Client: The target is a DUF4154 domain-containing protein from Chromatiaceae, possibly just one domain: MFDAPTRGRIGRALWLALCLTCVALPGTAGESADLTRGLKVAYLYNFTRFVEWPRQAAEVPFVIAVIGDDPLAAALRQLEREGRRVGAAPIRIVQADAVAQIGDARILFVGTAAAARLPAILEAVADRPVLLVGDSPGFVGHGVAINFFLKPDILGEGERLRFAIDPRALQGRGLKVSSRLYDVAELVR

The starting nanobody is: DVQLVESGGGLVQPGGSLRLSCAYSGSSSGIFSRDWYRQAPGKERELVAGIFSLPLFPADSTNYADSVKGRFTISRDSAKNTVYLQMNSLKPEDTAVYYCNAQYATSRSLLSYWGQGTQVTVSS

Predicted complex (target, then binder):
């Protein structure tokens, strides 16, 4: 149980201001300490090797769209700069402000800054062959197919990036997912 | 930093075989993906085959481009720090420069290291 410092000397208003200061600072530990962005890029790219999308015409880009995480979108653009492809399809990164801007995205990443918009995003992409990926704690069991999280490394120091997979969020999307991805994910029931 | 050196390219008749090698030197700790790409004249570079050792996966995974499945085999010798591409039943459309590639994740981004390429020519 984590309490405010001794309350006898610090009033509730000061405690709230300290909490707001912590929240208002980039001192939300997750954002300022997101040392896993490169791993998220690596996993997002490599999910294309464990997930099969319905076929599209040749030369149609494989779009990875990002809503609510500009730094991740910028990191993903390295895939474009290196001419990376999924099969014959060139990878394109779309940094979107709204779900209407994602086009025919095959992967949609919903960042923490867009977490409140998840219900509307889910409605807009219902039944489309889009792999929904996020990293907000509130996404688990709420329609996101794959959700990243940090777990303490029991044998070492620091934290290890993990992901949960929700089979129900994949139903009706026409995606085929390798059993090997399920073997390493934390399964949402 | 990782340095990659390809070898084993050459001229071969249709139906023939070649084995490409990619030796990884330097600091190779932390590489999670080791891939072969190819680029034919006038075409974009494409993935041919890859071996992935993602942090959560207990064993290496492989995948292949549809055009080479059943004909090409990627393998790795960890003791020699070398990745091989065995190419069987070669076709003229397999003619390309073949590149090996390694992927390494930093805290901020994905880094890639590329070899110099080795020419494979399939000609009757």
């Amino acid at each position: 149980m984590f309490d405010a410092p001794t309350r006898g000397r610090i009033g509730r208003a000061l405690w709230l201001a300290l909490c707001l200061t912590c929240v208002a600072l980039p001192g939300t530990a997750g954002e300022s300490a997101d040392l896993t962005r490169g791993l998220k890029v690596a996993y997002l790219y490599n999910f294309t090797r464990f997930v099969e999308w319905p076929r599209q015409a040749a030369e149609v880009p494989f779009v990875i769209a990002v809503i609510g995480d500009d730094p991740l979108a910028a990191a993903l653009r390295q895939l474009e700069r290196e001419g990376r492809r999924v099969g014959a399809a060139p990878i394109r990164i779309v940094q979107a402000d709204a779900v209407a801007q994602i086009g025919d995205a095959r992967i949609l990443f919903v960042g923490t800054a867009a977490a409140a918009r998840l219900p509307a995003i889910l409605e807009a992409v219902a039944d489309r062959p889009v792999l929904l990926v996020g990293d907000s704690p509130g996404f688990v069991g709420h329609g996101v197919a794959i959700n990243f999280f940090l777990k303490p490394d029991i044998l070492g120091e620091g934290e290890r990036l993990r992901f949960a997979i929700d089979p129900r969020a994949l139903q009706g999307r026409g995606l085929k997912v390798s059993s090997r991805l399920y073997d390493v994910a934390e399964l949402v029931r | 930093d990782v340095q990659l050196v390809e070898s084993g390219g050459g001229l071969v008749q249709p139906g023939g075989s070649l084995r490409l090698s990619c030796a990884y030197s330097g600091s190779s700790s932390g590489i999670f993906s080791r891939d072969w790409y190819r680029q034919a004249p006038g075409k974009e570079r494409e993935l041919v085959a890859g071996i992935f050792s993602l942090p959560l996966f207990p064993a290496d995974s492989t995948n292949y481009a549809d055009s080479v499945k059943g004909r090409f085999t990627i393998s790795r010798d960890s003791a020699k720090n070398t990745v091989y591409l065995q190419m069987n039943s070669l076709k003229p459309e397999d003619t390309a420069v073949y590149y090996c590639n390694a992927q390494y994740a930093t805290s901020r981004s994905l880094l890639s290291y590329w070899g110099q390429g080795t020419q494979v020519t399939v000609s009757s």

Where do they meet?

Consultant: Mostly on target helices, including residues from R37 to F50, A75 to E82 and R180 to V184, along with the loop at A33 to T36 and loop residue R84. Numbering is sequential along each chain, without an antibody scheme, and every edit is to the binder. All structures and effects on binding here come from computation, not experiment.

Client: The starting design is our template, meaning the best so far. What do N101S and S112D in CDR3 do?

Consultant: Predicted affinity is lower, so the template stays. N101 hydrogen-bonds to target R84, and S112 to target E82 and R84. The variant has no reliable pose to inspect, but serine may fall short of R84, and aspartate may repel E82.

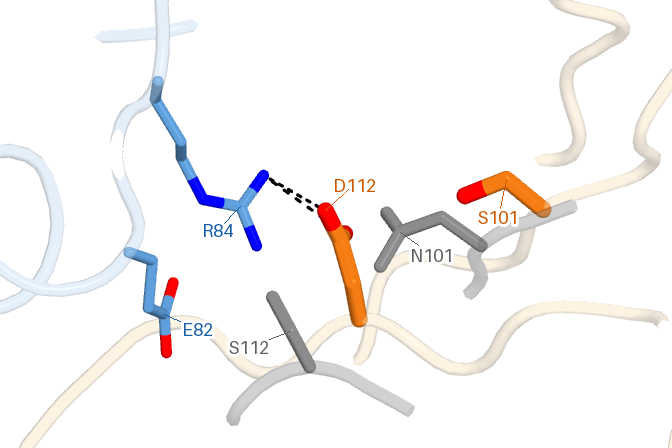
Binder edits N101S and S112D near target E82 and R84, with old side chains gray, new ones orange and target residues blue. Throughout, dashed lines are the polar contacts of just the one model drawn; the text follows the consensus of the predictions, so the two can differ.

Client: What about F52Q and F57L in CDR2?

Consultant: This design is more likely to bind, by the model, and becomes the template. F52 rests against target R49; glutamine keeps that contact, adds a hydrogen bond to it and reaches N46. F57 lies on target F50, L181 and V184, whereas leucine meets Y43, N46, F50 and F163. Binder P58 gains contact with target F50 and R180. A polar partner for arginine and a better-seated loop could both contribute.

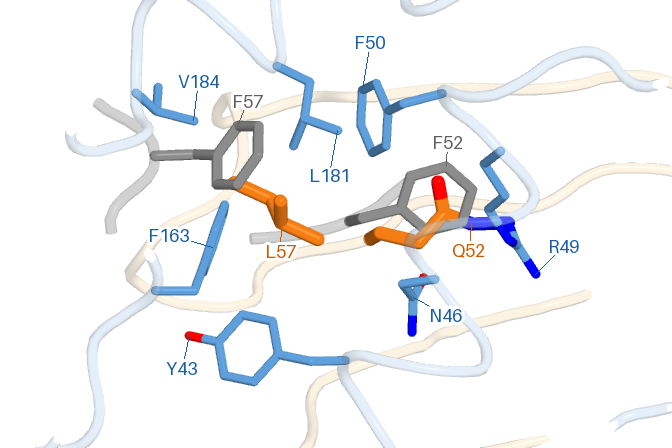
F52Q and F57L beside target Y43, N46, R49, F50, F163, L181 and V184.

Client: Next, L56Y in CDR2 with L110V in CDR3?

Consultant: Predicted affinity rises, and both edits carry forward. L56 touches target Y43, R162 and F163, with a backbone hydrogen bond to Y43; tyrosine keeps only R162. Valine retains leucine's contacts with target V41 and Q78 and adds G38. Binder L57 also reaches target F47, and binder P58 reaches L181. Closer packing around the edits may outweigh the losses, though neither edit is isolated.

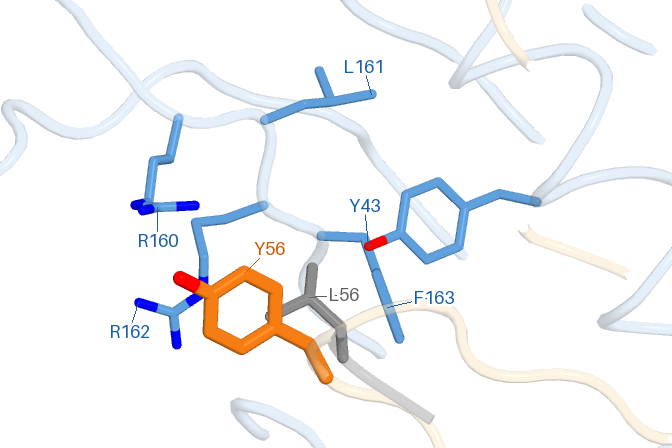
L56Y with target Y43 and R160 through F163.

Client: And P58L in CDR2 with V110R?

Consultant: The pair is far less likely to bind, by the model, and is dropped. P58 nestles against target F50, R180, L181 and V184, and V110 against G38, V41 and Q78. No dependable pose emerges. Losing proline may loosen the loop, or arginine may be too long and charged for valine's place.

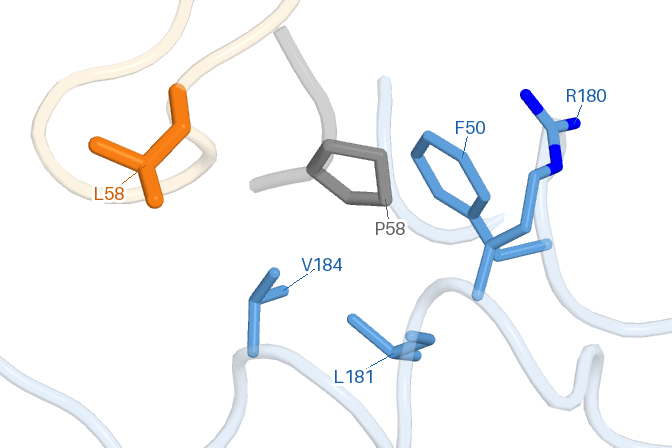
P58L on the template's pose, with target F50, R180, L181 and V184.

Client: How does the step with Q52F and CDR3's R108S go?

Consultant: Predicted affinity falls, leaving the template unchanged. Phenylalanine touches target N46 and R49 as glutamine does, but lacks its hydrogen-bonding amide. R108 sits near the like-charged target R37, while serine only grazes R37, G38 and A75. Removing that apparent repulsion is not enough to help this pair.

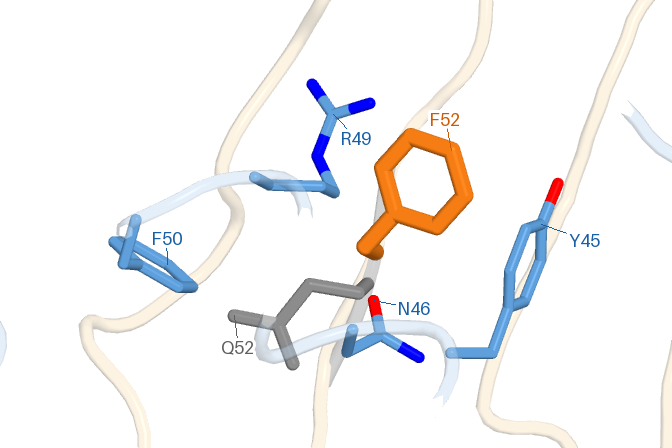
Q52F beside target Y45, N46, R49 and F50.

Client: What does G50R in CDR2 do alone?

Consultant: It lowers predicted affinity greatly and is discarded. Glycine just brushes target R49. Arginine forms a salt bridge with target E82 but also approaches the positive R84, and the pose shifts. Binder D35 loses the salt bridge it has with R84 in this template, and binder Q52 loses its packing on target N46 and R49. The long side chain seems to cost more than its new bridge repays.

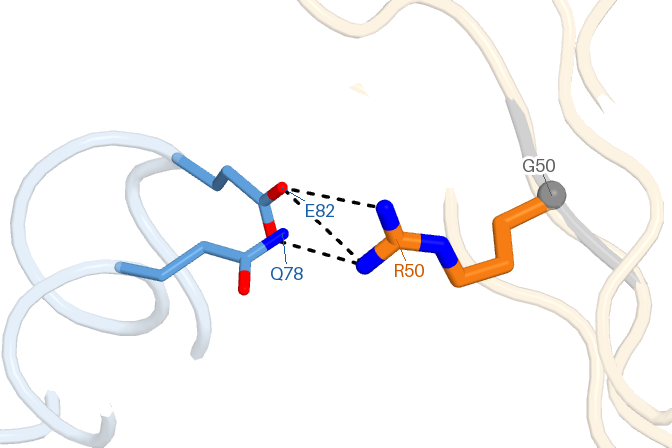
G50R near target Q78 and E82, with the old binder laid onto the new pose.

Client: D35I in CDR1, together with V110I?

Consultant: By the model, this variant is much less likely to bind, so we keep the template. Isoleucine cannot replace D35's salt bridge to target R84, and at 110 it adds bulk beside target G38, V41 and Q78. Either could matter, and the pose is too uncertain to tell.

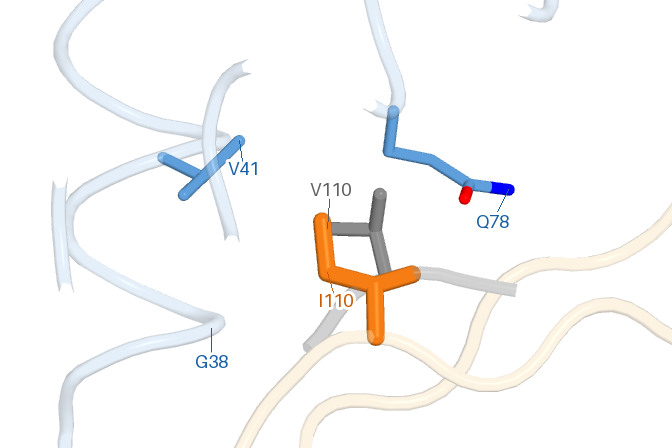
V110I with target G38, V41 and Q78.

Client: What happens with L54Y in CDR2 and S107D in CDR3?

Consultant: Predicted affinity drops sharply, and neither is kept. L54 fits against target A42, Y43 and N46. S107 touches target L35 and hydrogen-bonds to R37, backbone to backbone. Without a trustworthy new pose, I can only suggest that tyrosine crowds the helix or that aspartate's charge sits badly beside leucine.

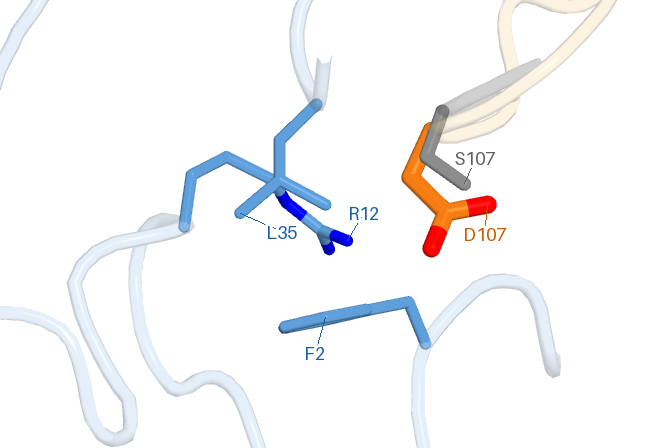
S107D with target F2, R12 and L35.

Client: And Y56I with S107G?

Consultant: That combination is less likely to bind, by the model, and the template stands. Position 56 trades target R162 for Y43. Glycine makes backbone hydrogen bonds with target T36, R37 and G38 but gives up L35. Binder P55, L57 and P58 lose contacts with target Y43, F47 and L181, respectively, which may offset the extra bonds.

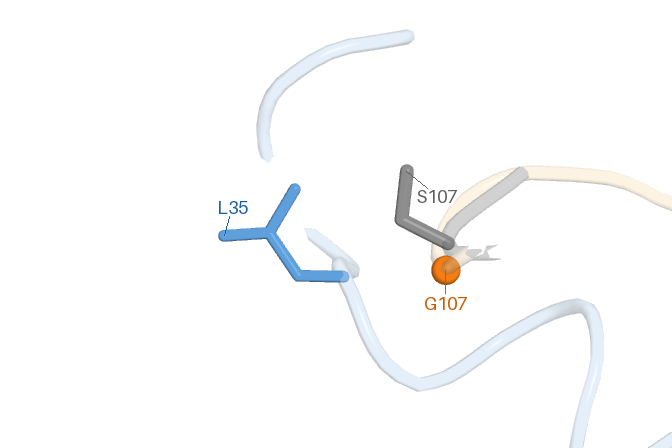
S107G beside target L35.

Client: How about L57F with S112R?

Consultant: Predicted affinity is lower, so both are set aside. Phenylalanine keeps leucine's contacts with target Y43, F47, F50 and F163 and adds N46 and L181. Arginine loses serine's hydrogen bond to target E82 and finds no stable partner, despite their opposite charges. The binder shifts, breaking its D35 bridge to target R84 and its Q52 packing. More contact at one position need not improve the whole interface.

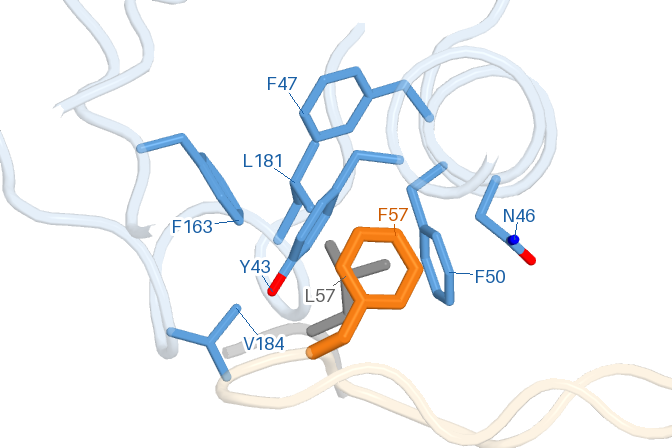
L57F among target Y43, N46, F47, F50, F163, L181 and V184.

Client: What do S107M and R108L give?

Consultant: A much lower predicted affinity, and no new template. Methionine keeps serine's contacts with target L35 and R37 and adds a backbone bond to G38. Leucine removes the positive charge near target R37 but only skims D34, R37, G38 and A75. Binder P58 loses target L181. These small differences do not explain so large a decline.

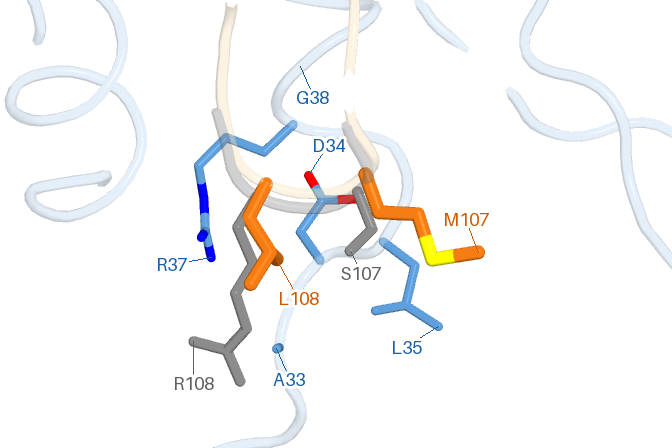
S107M and R108L with target A33, D34, L35, R37 and G38.

Client: Then T106R with V110L, both in CDR3?

Consultant: The model makes binding far less likely, and the pair is rejected. T106 shares a backbone hydrogen bond with target G38, whereas arginine holds no lasting contact. Leucine touches target G38, V41 and Q78, just as valine does, and binder P58 again loses L181. Arginine may disturb the loop, but leucine's extra bulk could also contribute.

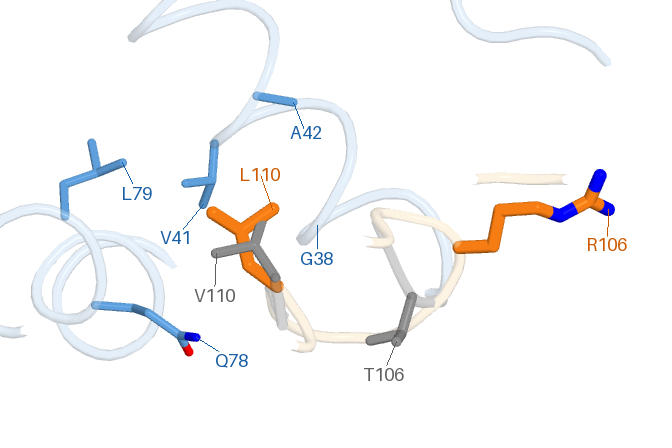
T106R and V110L near target G38, V41, A42, Q78 and L79.

Client: What about A105V alone, in CDR3?

Consultant: Predicted affinity is about the same, so the template is retained. Valine keeps alanine's contacts with target G38 and L39 and adds L35, while binder S109 gains a hydrogen bond to target A75. However, binder T106 and S107 lose their backbone bonds to target G38 and R37. The gains and losses appear to cancel.

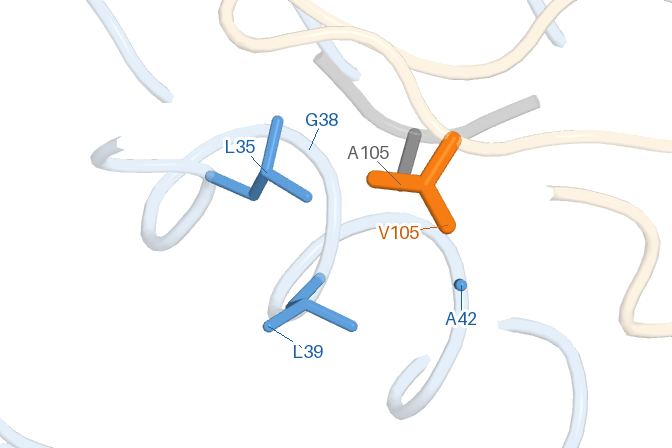
A105V beside target L35, G38, L39 and A42.

Client: And Y56K with S107M?

Consultant: This one is less likely to bind, by the model, and is not adopted. Lysine still lies against target R162, but brings a like charge where tyrosine is neutral. Methionine keeps target L35 and R37 and adds the G38 backbone bond, while binder T106 loses its own. Binder P58 leaves target L181 and V184. Repulsion is plausible, although methionine appears in both this decline and an earlier one.

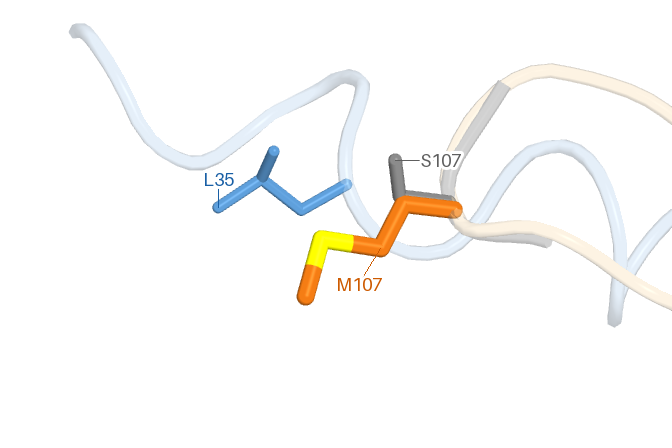
S107M next to target L35.

Client: What does L57S do by itself?

Consultant: Predicted affinity is higher, making this the template. Leucine's contacts with target Y43, F47, F50 and F163 give way to serine's with V184. Binder S53 and L54 gain backbone hydrogen bonds to target N46, and binder F32 reaches target Y45, though some packing by binder Q52, L54 and P58 is lost. The smaller residue probably lets CDR2 settle differently against the helix.

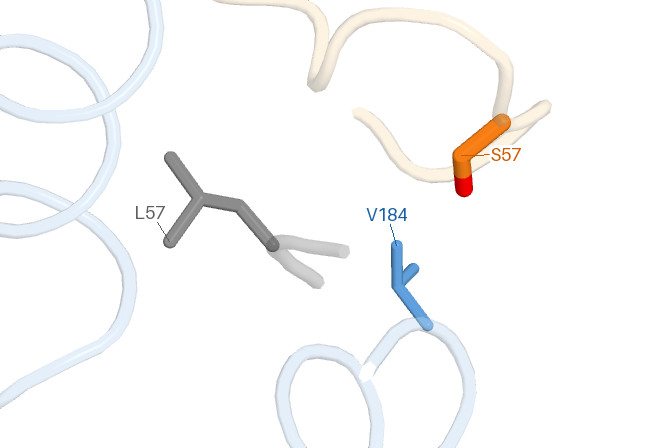
L57S near target V184, with the old binder laid onto the new pose.

Client: And A105V combined with R108N?

Consultant: Binding becomes less likely, by the model, so neither carries forward. Valine touches target G38 and L39 as alanine does. Asparagine hydrogen-bonds to target R37 without arginine's like charge, but R108 already has a backbone bond there. The pose shifts, costing binder L54 its bond to target N46 and binder S107 its hold on L35 and R37. A105V is neutral on the previous template, which casts suspicion on R108N without isolating it.

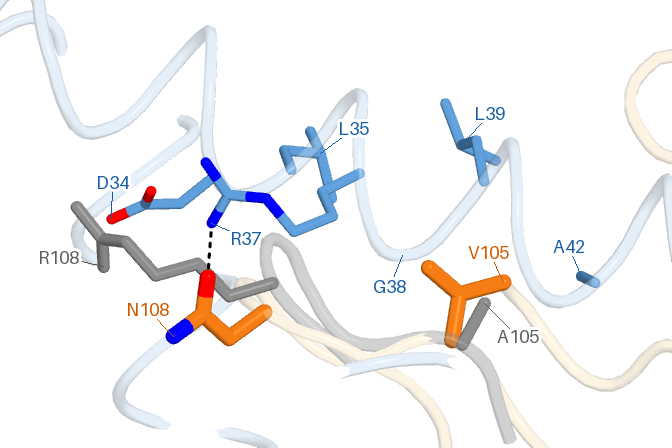
A105V and R108N with target D34, L35, R37, G38, L39 and A42, the old binder laid onto the new pose.

Client: Which design comes out best overall?

Consultant: The one from the L57S step. Relative to the start it carries F52Q, L56Y, F57S and L110V, with far higher predicted affinity and a confidently modelled interface.

Its sequence is: DVQLVESGGGLVQPGGSLRLSCAYSGSSSGIFSRDWYRQAPGKERELVAGIQSLPYSPADSTNYADSVKGRFTISRDSAKNTVYLQMNSLKPEDTAVYYCNAQYATSRSVLSYWGQGTQVTVSS

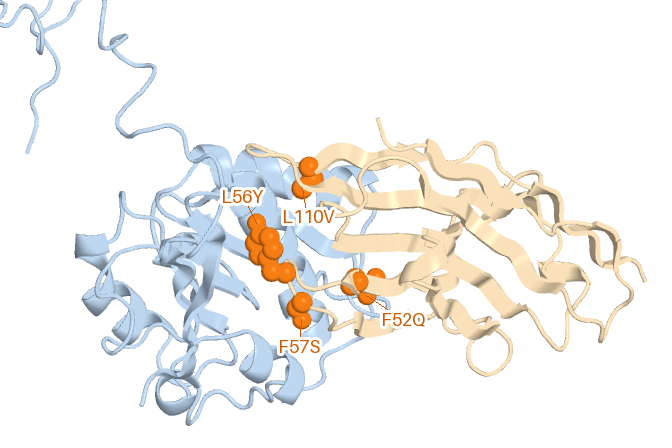
The final complex, with the target pale blue, the binder pale orange and side chains that differ from the start as orange spheres.

Client: So what does this target want from a binder?

Consultant: The predictions favor polar partners around target R84 and E82: binder D35 supplies a salt bridge to R84, S33 and N101 hydrogen-bond to it, and S112 bonds to E82. In CDR2 they favor glutamine at 52 for target R49, a small serine at 57, and backbone bonds from 53 and 54 to target N46. Binder L54 and P55 provide nonpolar packing on target Y43, while Y56 meets L39 and R160. In CDR3, compact A105, S107 and V110 fit along target L35 to V41, with S107 bonding to the backbone.

The clearest thing to avoid is arginine at binder position 50. The predictions also lean against new positive charges at 56, 106, 110 and 112, extra bulk at 54, 107 and 110, and replacing D35, P58 or R108, even though R108 sits near a like charge. Those cautions come from paired edits, so each is less certain individually.